# Reading a Helical Binder Against OsmC, One Mutation at a Time

Which part of this target does the binder cover? It is a greasy patch on two helices, bordered by an edge strand and a loop on one side and by positively charged residues on the other. The target is the osmotically inducible protein OsmC from Synechococcales, and the binder is a 94-residue helical miniprotein. Every structure and every outcome discussed here is computed; none has been measured in a laboratory.

Target sequence: MSPQRTFQFRLRSSHAAPDRATEGLVVEFLTDSGQWEPQQLSLTMPGFRIYLIALLLCQHVYLVANAREKAIPLQQVEADFVVTTSSDWIIDSVDGDFRIRLDANASAQERNLADADAIAYMQERMKLCPISRNLPESVRKRIDLTALS

Starting binder sequence: GGHGGLSEEEREFFREVKRILRELIEEYDDEDAEFFRFILRELDRIEERIDEEGDEDRRNARLAAVFVLAALLTMFRNGLISLEDLREFMEALS

This is the structural model for those sequences.
């Protein structure tokens, strides 16, 4: 039995008509003291944290890109992102729980574009982002994407 | 360029990413070199927008794109991803 390390992040982003590109973004990291700390992206962050945030953001880029391609009226994304490693920093698992909210002012026809098939497709496309795709096969990867009603 | 919205650390970050791109432009020919020139132009645009941006959340959104791109360029230089992977990412970003 070897000790694990756990790294926890939260993400929230906002999107608006017409193009639904990311207009605002917050990433938080859970510190050793149990506090959620907003992350100012910089080269002065610890190197492994830089890598994990890039992984999360890469998945987020693919989520947004595919939602936009499908003309889904995306308004907000929320995510919980958890990475576990061995005591010597070898990644064991990556778990992402992404939730989207649709623009309440969009038509019912537009909101219905975020159906189960579209959500499943987007979830699979997120696994194909370049950073995720280059994780070793031994790493357990889970990405869950849901639409909030 | 103004410096109202960028810290010294952020400017050094942009300088380093642009340096990588200029090296790639010299190493490649034709449409591949032009692709790296395109990325360099996009970084210049993003840097200008961040300088002008007062909203912290919008600033973070633009920095996040650069953050991922920097990681991917580094992975590319080390042979971990292909040029096609970079092209696909840039399409997803735009």

What does the starting design do on that patch? The binder's helix 3 does most of the work. Its F67 fills a pocket formed by the target's L41, S42, M45, I50, I53 and A54, while V68 and A64 meet L57, and L72 meets P130 and I131. Near the target's strand, D57 and N60 hydrogen-bond to L25. The binder's helix 4 adds F89 against V61, and D85 and E88 pair with target arginines. This design is the first incumbent.

## V to Y at position 68, S to D at position 94

What if helix 3 gets a larger side chain at 68, and the chain's end gets a charge at 94? The pair ranks far lower than the incumbent, which stays. V68 had rested on the target's L57 and C58, and the backbone of S94 had hydrogen-bonded to R68. With both mutations, the model no longer settles on a reliable placement, so no new contacts can be read. Tyrosine's bulk may be too much for the space valine filled, but the two changes are not separated.

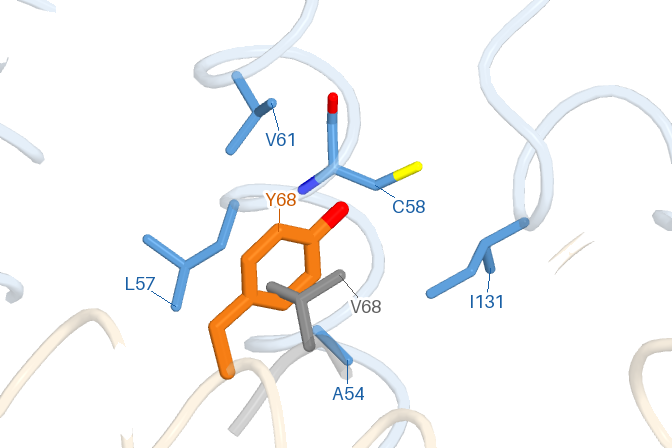
Close-up of V to Y at position 68, with the old side chain gray, the new one orange, and the target's A54, L57, C58, V61 and I131 blue. Here and below, any dashes link polar atoms that lie close in one sampled model; some don't hold up in repeat predictions, and the text doesn't count them.

## I to L at position 81

Does it matter which greasy side chain sits in the loop before helix 4? The calculation sees no real difference, and the incumbent stays. I81 only grazes the target's P130 and N134, and L81 does the same. Leucine and isoleucine are equal in size and both nonpolar, which probably explains the tie, even though D85 loses its contact with P130.

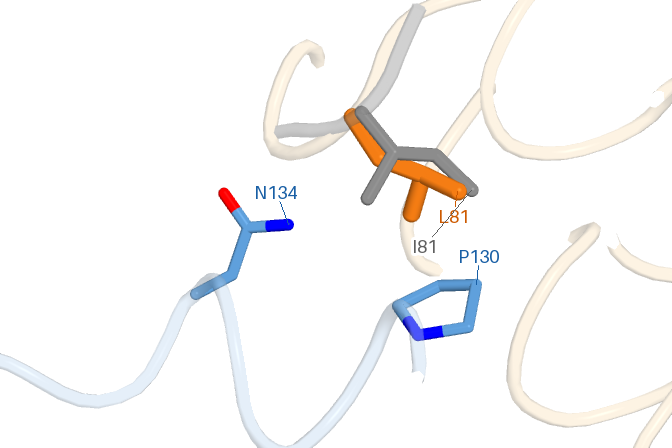
Close-up of I to L at position 81, with the target's P130 and N134.

## F to E at position 67, S to N at position 94

What happens if the ring at 67 becomes an acid, while 94 becomes asparagine? The variant comes out behind in the prediction, and the incumbent stays. F67 had touched six target residues; E67 keeps only L41. N94 merely brushes R68, without the earlier backbone hydrogen bond. A charged group is likely a poor fit among M45, I50, I53 and A54, although the change at 94 may share the blame.

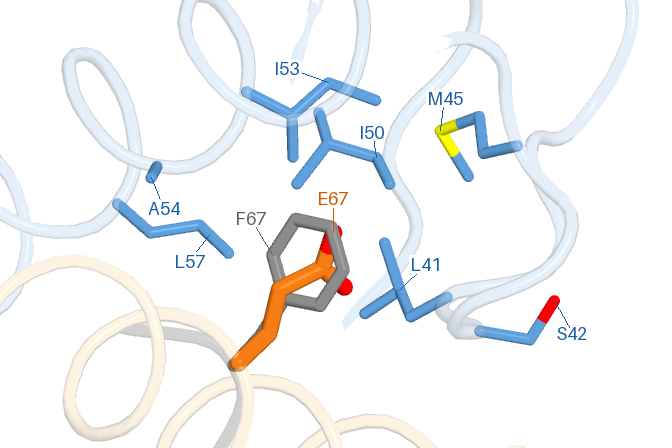
Close-up of F to E at position 67, with the target's L41, S42, M45, I50, I53, A54 and L57.

## N to H at position 60, A to L at position 64, I to M at position 81, F to H at position 89

Can four positions change at once, two on helix 3, one in the loop and one on helix 4? This combination is strongly disfavored by the calculation, so the incumbent stays. N60's side chain had bonded to the backbone of the target's L25, A64 had sat against L57, and F89 had covered V61. The variant has no dependable modelled placement. The larger leucine at 64 may crowd a close contact, but nothing here isolates any one mutation.

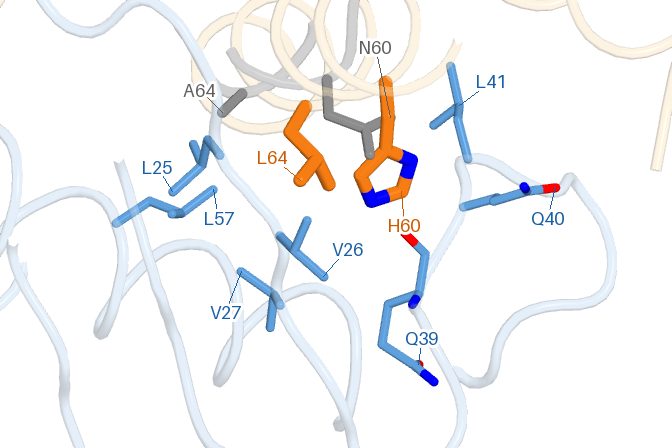
Close-up of N to H at position 60 and A to L at position 64, with the target's L25, V26, V27, Q39, Q40, L41 and L57.

## D to I at position 85

Is a charge on helix 4 worth more than a greasy side chain? In this step the two come out level, and the incumbent stays. D85 had touched the target's P130 and formed a salt bridge with R133. I85 keeps P130 and gives up the charge pair. F89 gains P130 while A92 loses Y62. Perhaps the added nonpolar surface offsets the lost attraction.

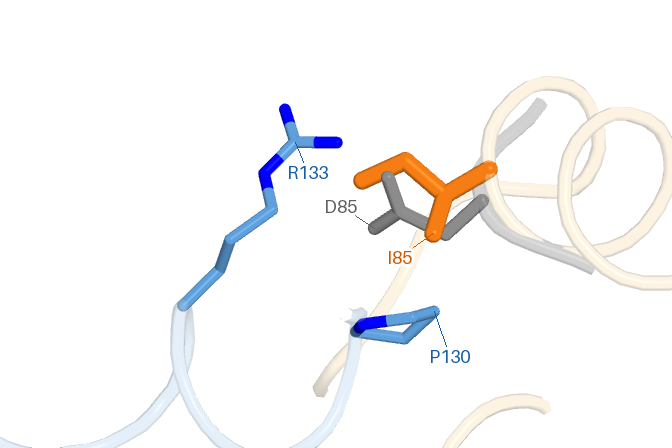
Close-up of D to I at position 85, with the target's P130 and R133.

## A to F at position 61, L to R at position 63

What if helix 3 carries a large ring at 61 and a positive charge at 63? The pair ranks far lower, and the incumbent stays. A61 had lain against the target's T22 and G24; F61 meets T22 and L25. R63 now reaches L41, which L63 had only skimmed, and R58 pairs with E23. Yet N60 loses its hydrogen bond to L25's backbone. The ring's size may disturb this close approach, though the pair cannot be untangled, and the gained contacts evidently don't compensate.

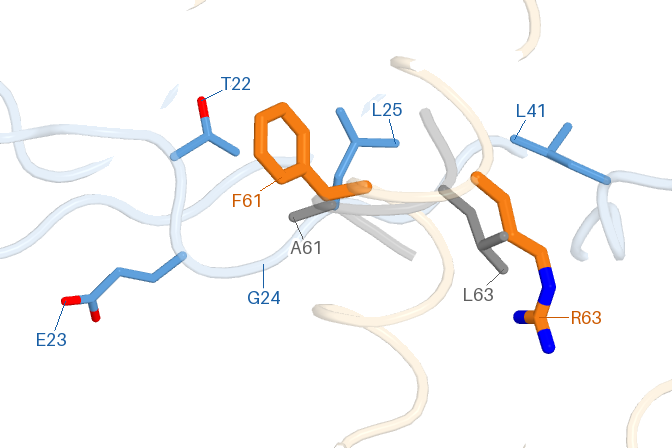
Close-up of A to F at position 61 and L to R at position 63, with the target's T22, E23, G24, L25 and L41.

## N to S at position 60, L to Y at position 72, L to I at position 80, F to M at position 89

Can these four be exchanged together for other side chains? The set falls far behind in the prediction, and the incumbent stays. S60 still bonds to L25's backbone. Y72 keeps the target's I131 but trades P130 for C58, and M89 trades V61 for P130. Elsewhere, D57 loses its backbone bond with L25, A64 loses L57 and V68 loses C58, while E88 gains a hydrogen bond to Y62. The losses suggest that helix 3 sits less well, but no single mutation can be blamed.

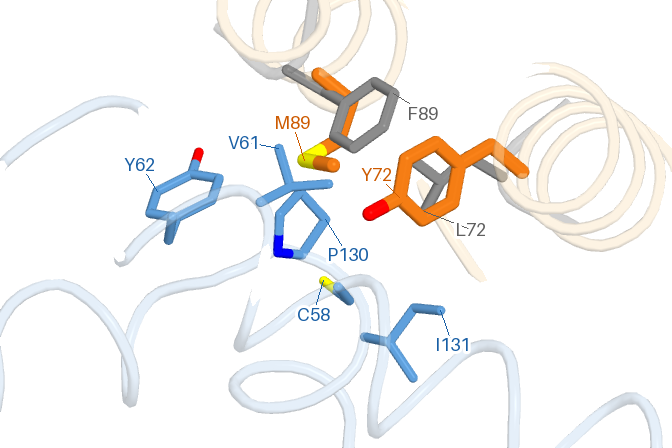
Close-up of F to M at position 89 and L to Y at position 72, with the target's C58, V61, Y62, P130 and I131.

## R to A at position 58

What does helix 3 gain or lose if its arginine at 58 is cut back to alanine? The variant ranks higher and becomes the new incumbent. R58 had lain along the target's E23, and A58 only skims E23 and G24. Opposite charges should attract, so the contacts alone don't explain the gain.

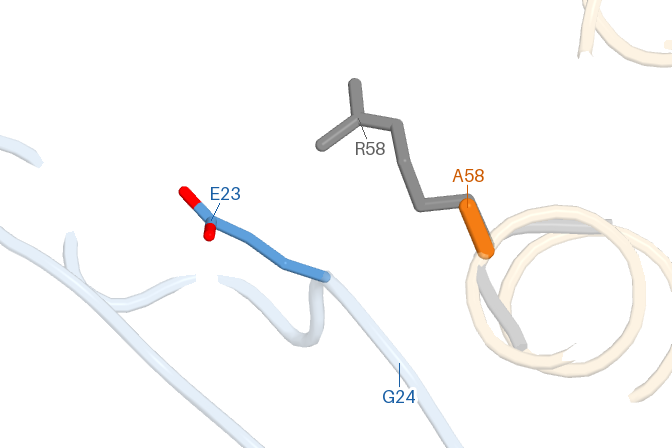
Close-up of R to A at position 58, with the target's E23 and G24.

## E to R at position 9, A to R at position 64, F to M at position 67, L to Y at position 80

How does the new incumbent take two added arginines, a methionine and a tyrosine? Very poorly: the set ranks far lower, and the incumbent stays. Before the change, A64 touches the target's L25 and L57, F67 fills its pocket, and the backbone of L80 bonds to N134. Afterwards, the model offers no trustworthy placement. A long, charged arginine at 64 seems ill suited to greasy neighbors, but the four changes arrive together.

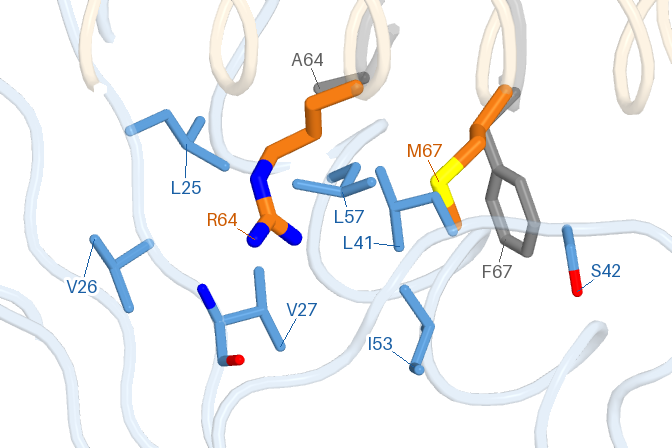
Close-up of F to M at position 67 and A to R at position 64, with the variant laid onto the earlier design's pose and the target's L25, V26, V27, L41, S42, I53 and L57.

## E to D at position 88

Does shortening an acid on helix 4 matter? The calculation ranks the variant about level, and the incumbent stays. E88 here only brushes the target's Y62, and so does D88. The charge is kept and little contact was at stake, which plausibly accounts for the tie. E9, away on helix 1, picks up contacts with S42 and T44.

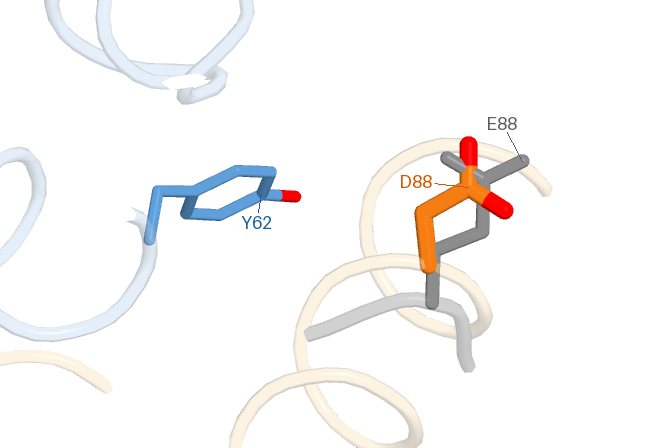
Close-up of E to D at position 88, with the target's Y62.

## E to M at position 88

And if the charge at 88 goes altogether? Again the prediction shows no clear change, and the incumbent stays. M88 lightly meets the target's Y62 and R133. Around it, N60 gains L25, I81 gains N134 and D85 bonds to N134, while E16 loses L43, M75 loses N134 and L80 loses its backbone bond. The site appears to sit at the edge of the interface, where side chain type counts for little.

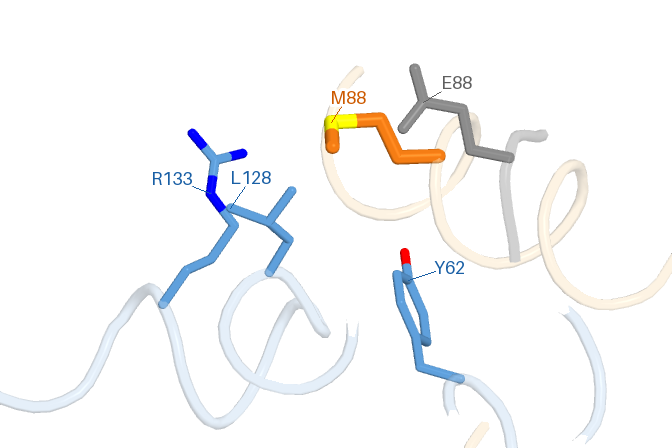
Close-up of E to M at position 88, with the target's Y62, L128 and R133.

## F to L at position 67, A to V at positions 70 and 71, L to R at position 80

Can the pocket residue shrink while two neighbors on helix 3 grow and the loop gains a charge? This set is favored by the calculation and becomes the new incumbent. L67 keeps the target's M45, I50 and I53 but gives up L41, S42, A54 and L57. V71 now rests on A54, V70 grazes L43, and R80 swaps a backbone bond to N134 for a light touch. F89 adds C58 and P130. Valine's extra nonpolar surface may repay what the smaller leucine loses, though the credit belongs to the group.

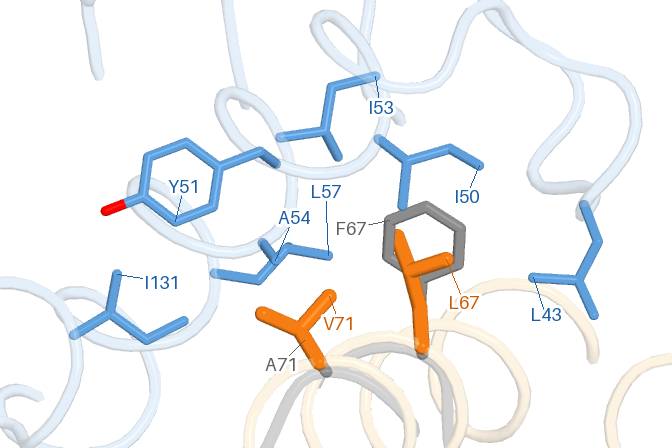
Close-up of F to L at position 67 and A to V at position 71, with the target's L43, I50, Y51, I53, A54, L57 and I131.

## E to D at position 88, on the new incumbent

Does the shorter acid behave differently on this background? It comes out level once more, and the incumbent stays. This time E88 forms a salt bridge with the target's R133, and D88 gives it up for a slight touch on Y62. That charge pair apparently adds little to the predicted ranking.

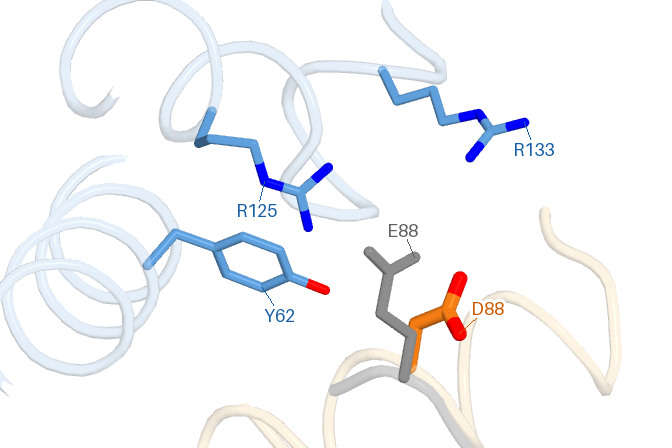
Close-up of E to D at position 88, with the target's Y62, R125 and R133.

## F to L at position 13, E to D at position 88

What if that same change is joined by a smaller side chain at 13, on helix 1? Together they come out ahead in the prediction and become the new incumbent. F13 had touched the target's L41, S42 and L43; L13 keeps L43. N60 gains L25, and L67 gains L41 but loses M45. Since the mutation at 88 alone made no difference, the gain points to L13, alone or in partnership with D88. Leucine is smaller but still nonpolar, and may suit L43 well enough.

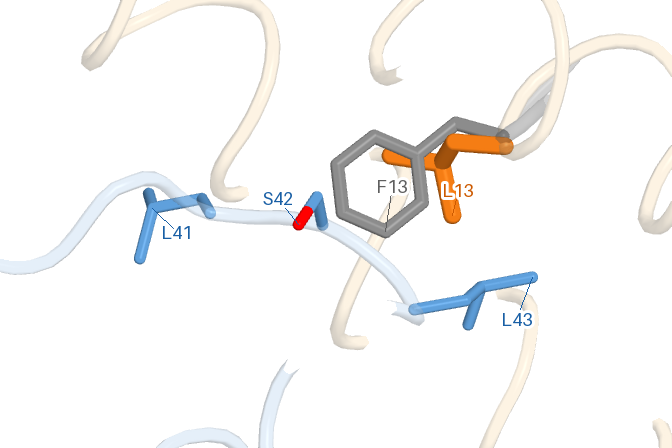
Close-up of F to L at position 13, with the target's L41, S42 and L43.

## V to P at position 68, F to H at position 89

Can helix 3 take a proline, and helix 4 a histidine? The variant ranks about the same, so the incumbent stays. P68 keeps the target's L57 and exchanges C58 for A54, and H89 still covers V61. Proline usually disrupts helices, so the tie is surprising; the retained contacts may be part of the answer.

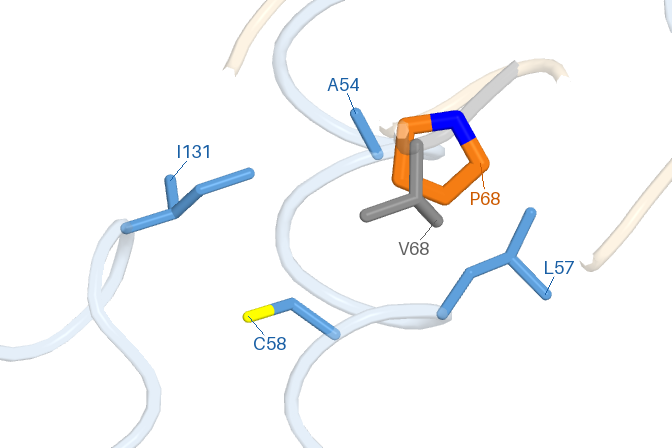
Close-up of V to P at position 68, with the target's A54, L57, C58 and I131.

## The overall best

Which design stands at the end? It is the one with L13 and D88, which also carries A58, L67, V70, V71 and R80. It ranks far higher than the starting design, and its predicted interface is confident.

Final binder sequence: GGHGGLSEEERELFREVKRILRELIEEYDDEDAEFFRFILRELDRIEERIDEEGDEDARNARLAAVLVLVVLLTMFRNGRISLEDLRDFMEALS

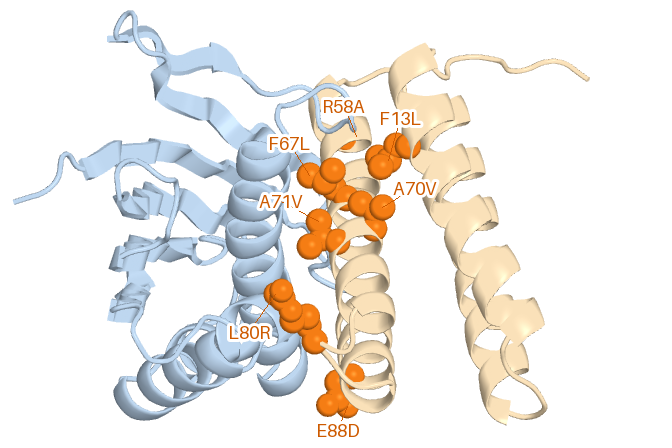
The whole final complex, with the target pale blue, the binder pale orange, and the side chains that differ from the start shown as orange spheres.

## What this target wants from a binder

Where should a designer spend effort? The predictions favor a helix 3 that lays nonpolar side chains on the target's helices: L67 on I50 and I53, V68 on L57 and C58, V71 on A54 and I131, and L72 on P130 and I131. At 67, leucine appears in a winning set, while glutamate and methionine appear in losing ones, always with other changes.

What suits the strand side? Small residues: alanine at 58 is favored on its own, and the larger replacements tried at 61 and 64 all sat in combinations that fell far behind. N60 and D57, which bond to L25, look worth keeping. On helix 1, a leucine at 13 facing L43 seems sufficient.

Where is there freedom? Position 88 tolerates glutamate, aspartate or methionine, and 85 accepts isoleucine in place of its salt bridge. Position 89 is less clear, since histidine appears in both a level set and a failed one.

What is best avoided? The predictions speak against an acid in the pocket at 67 and, more tentatively, against bulk or charge where helix 3 runs close to the target.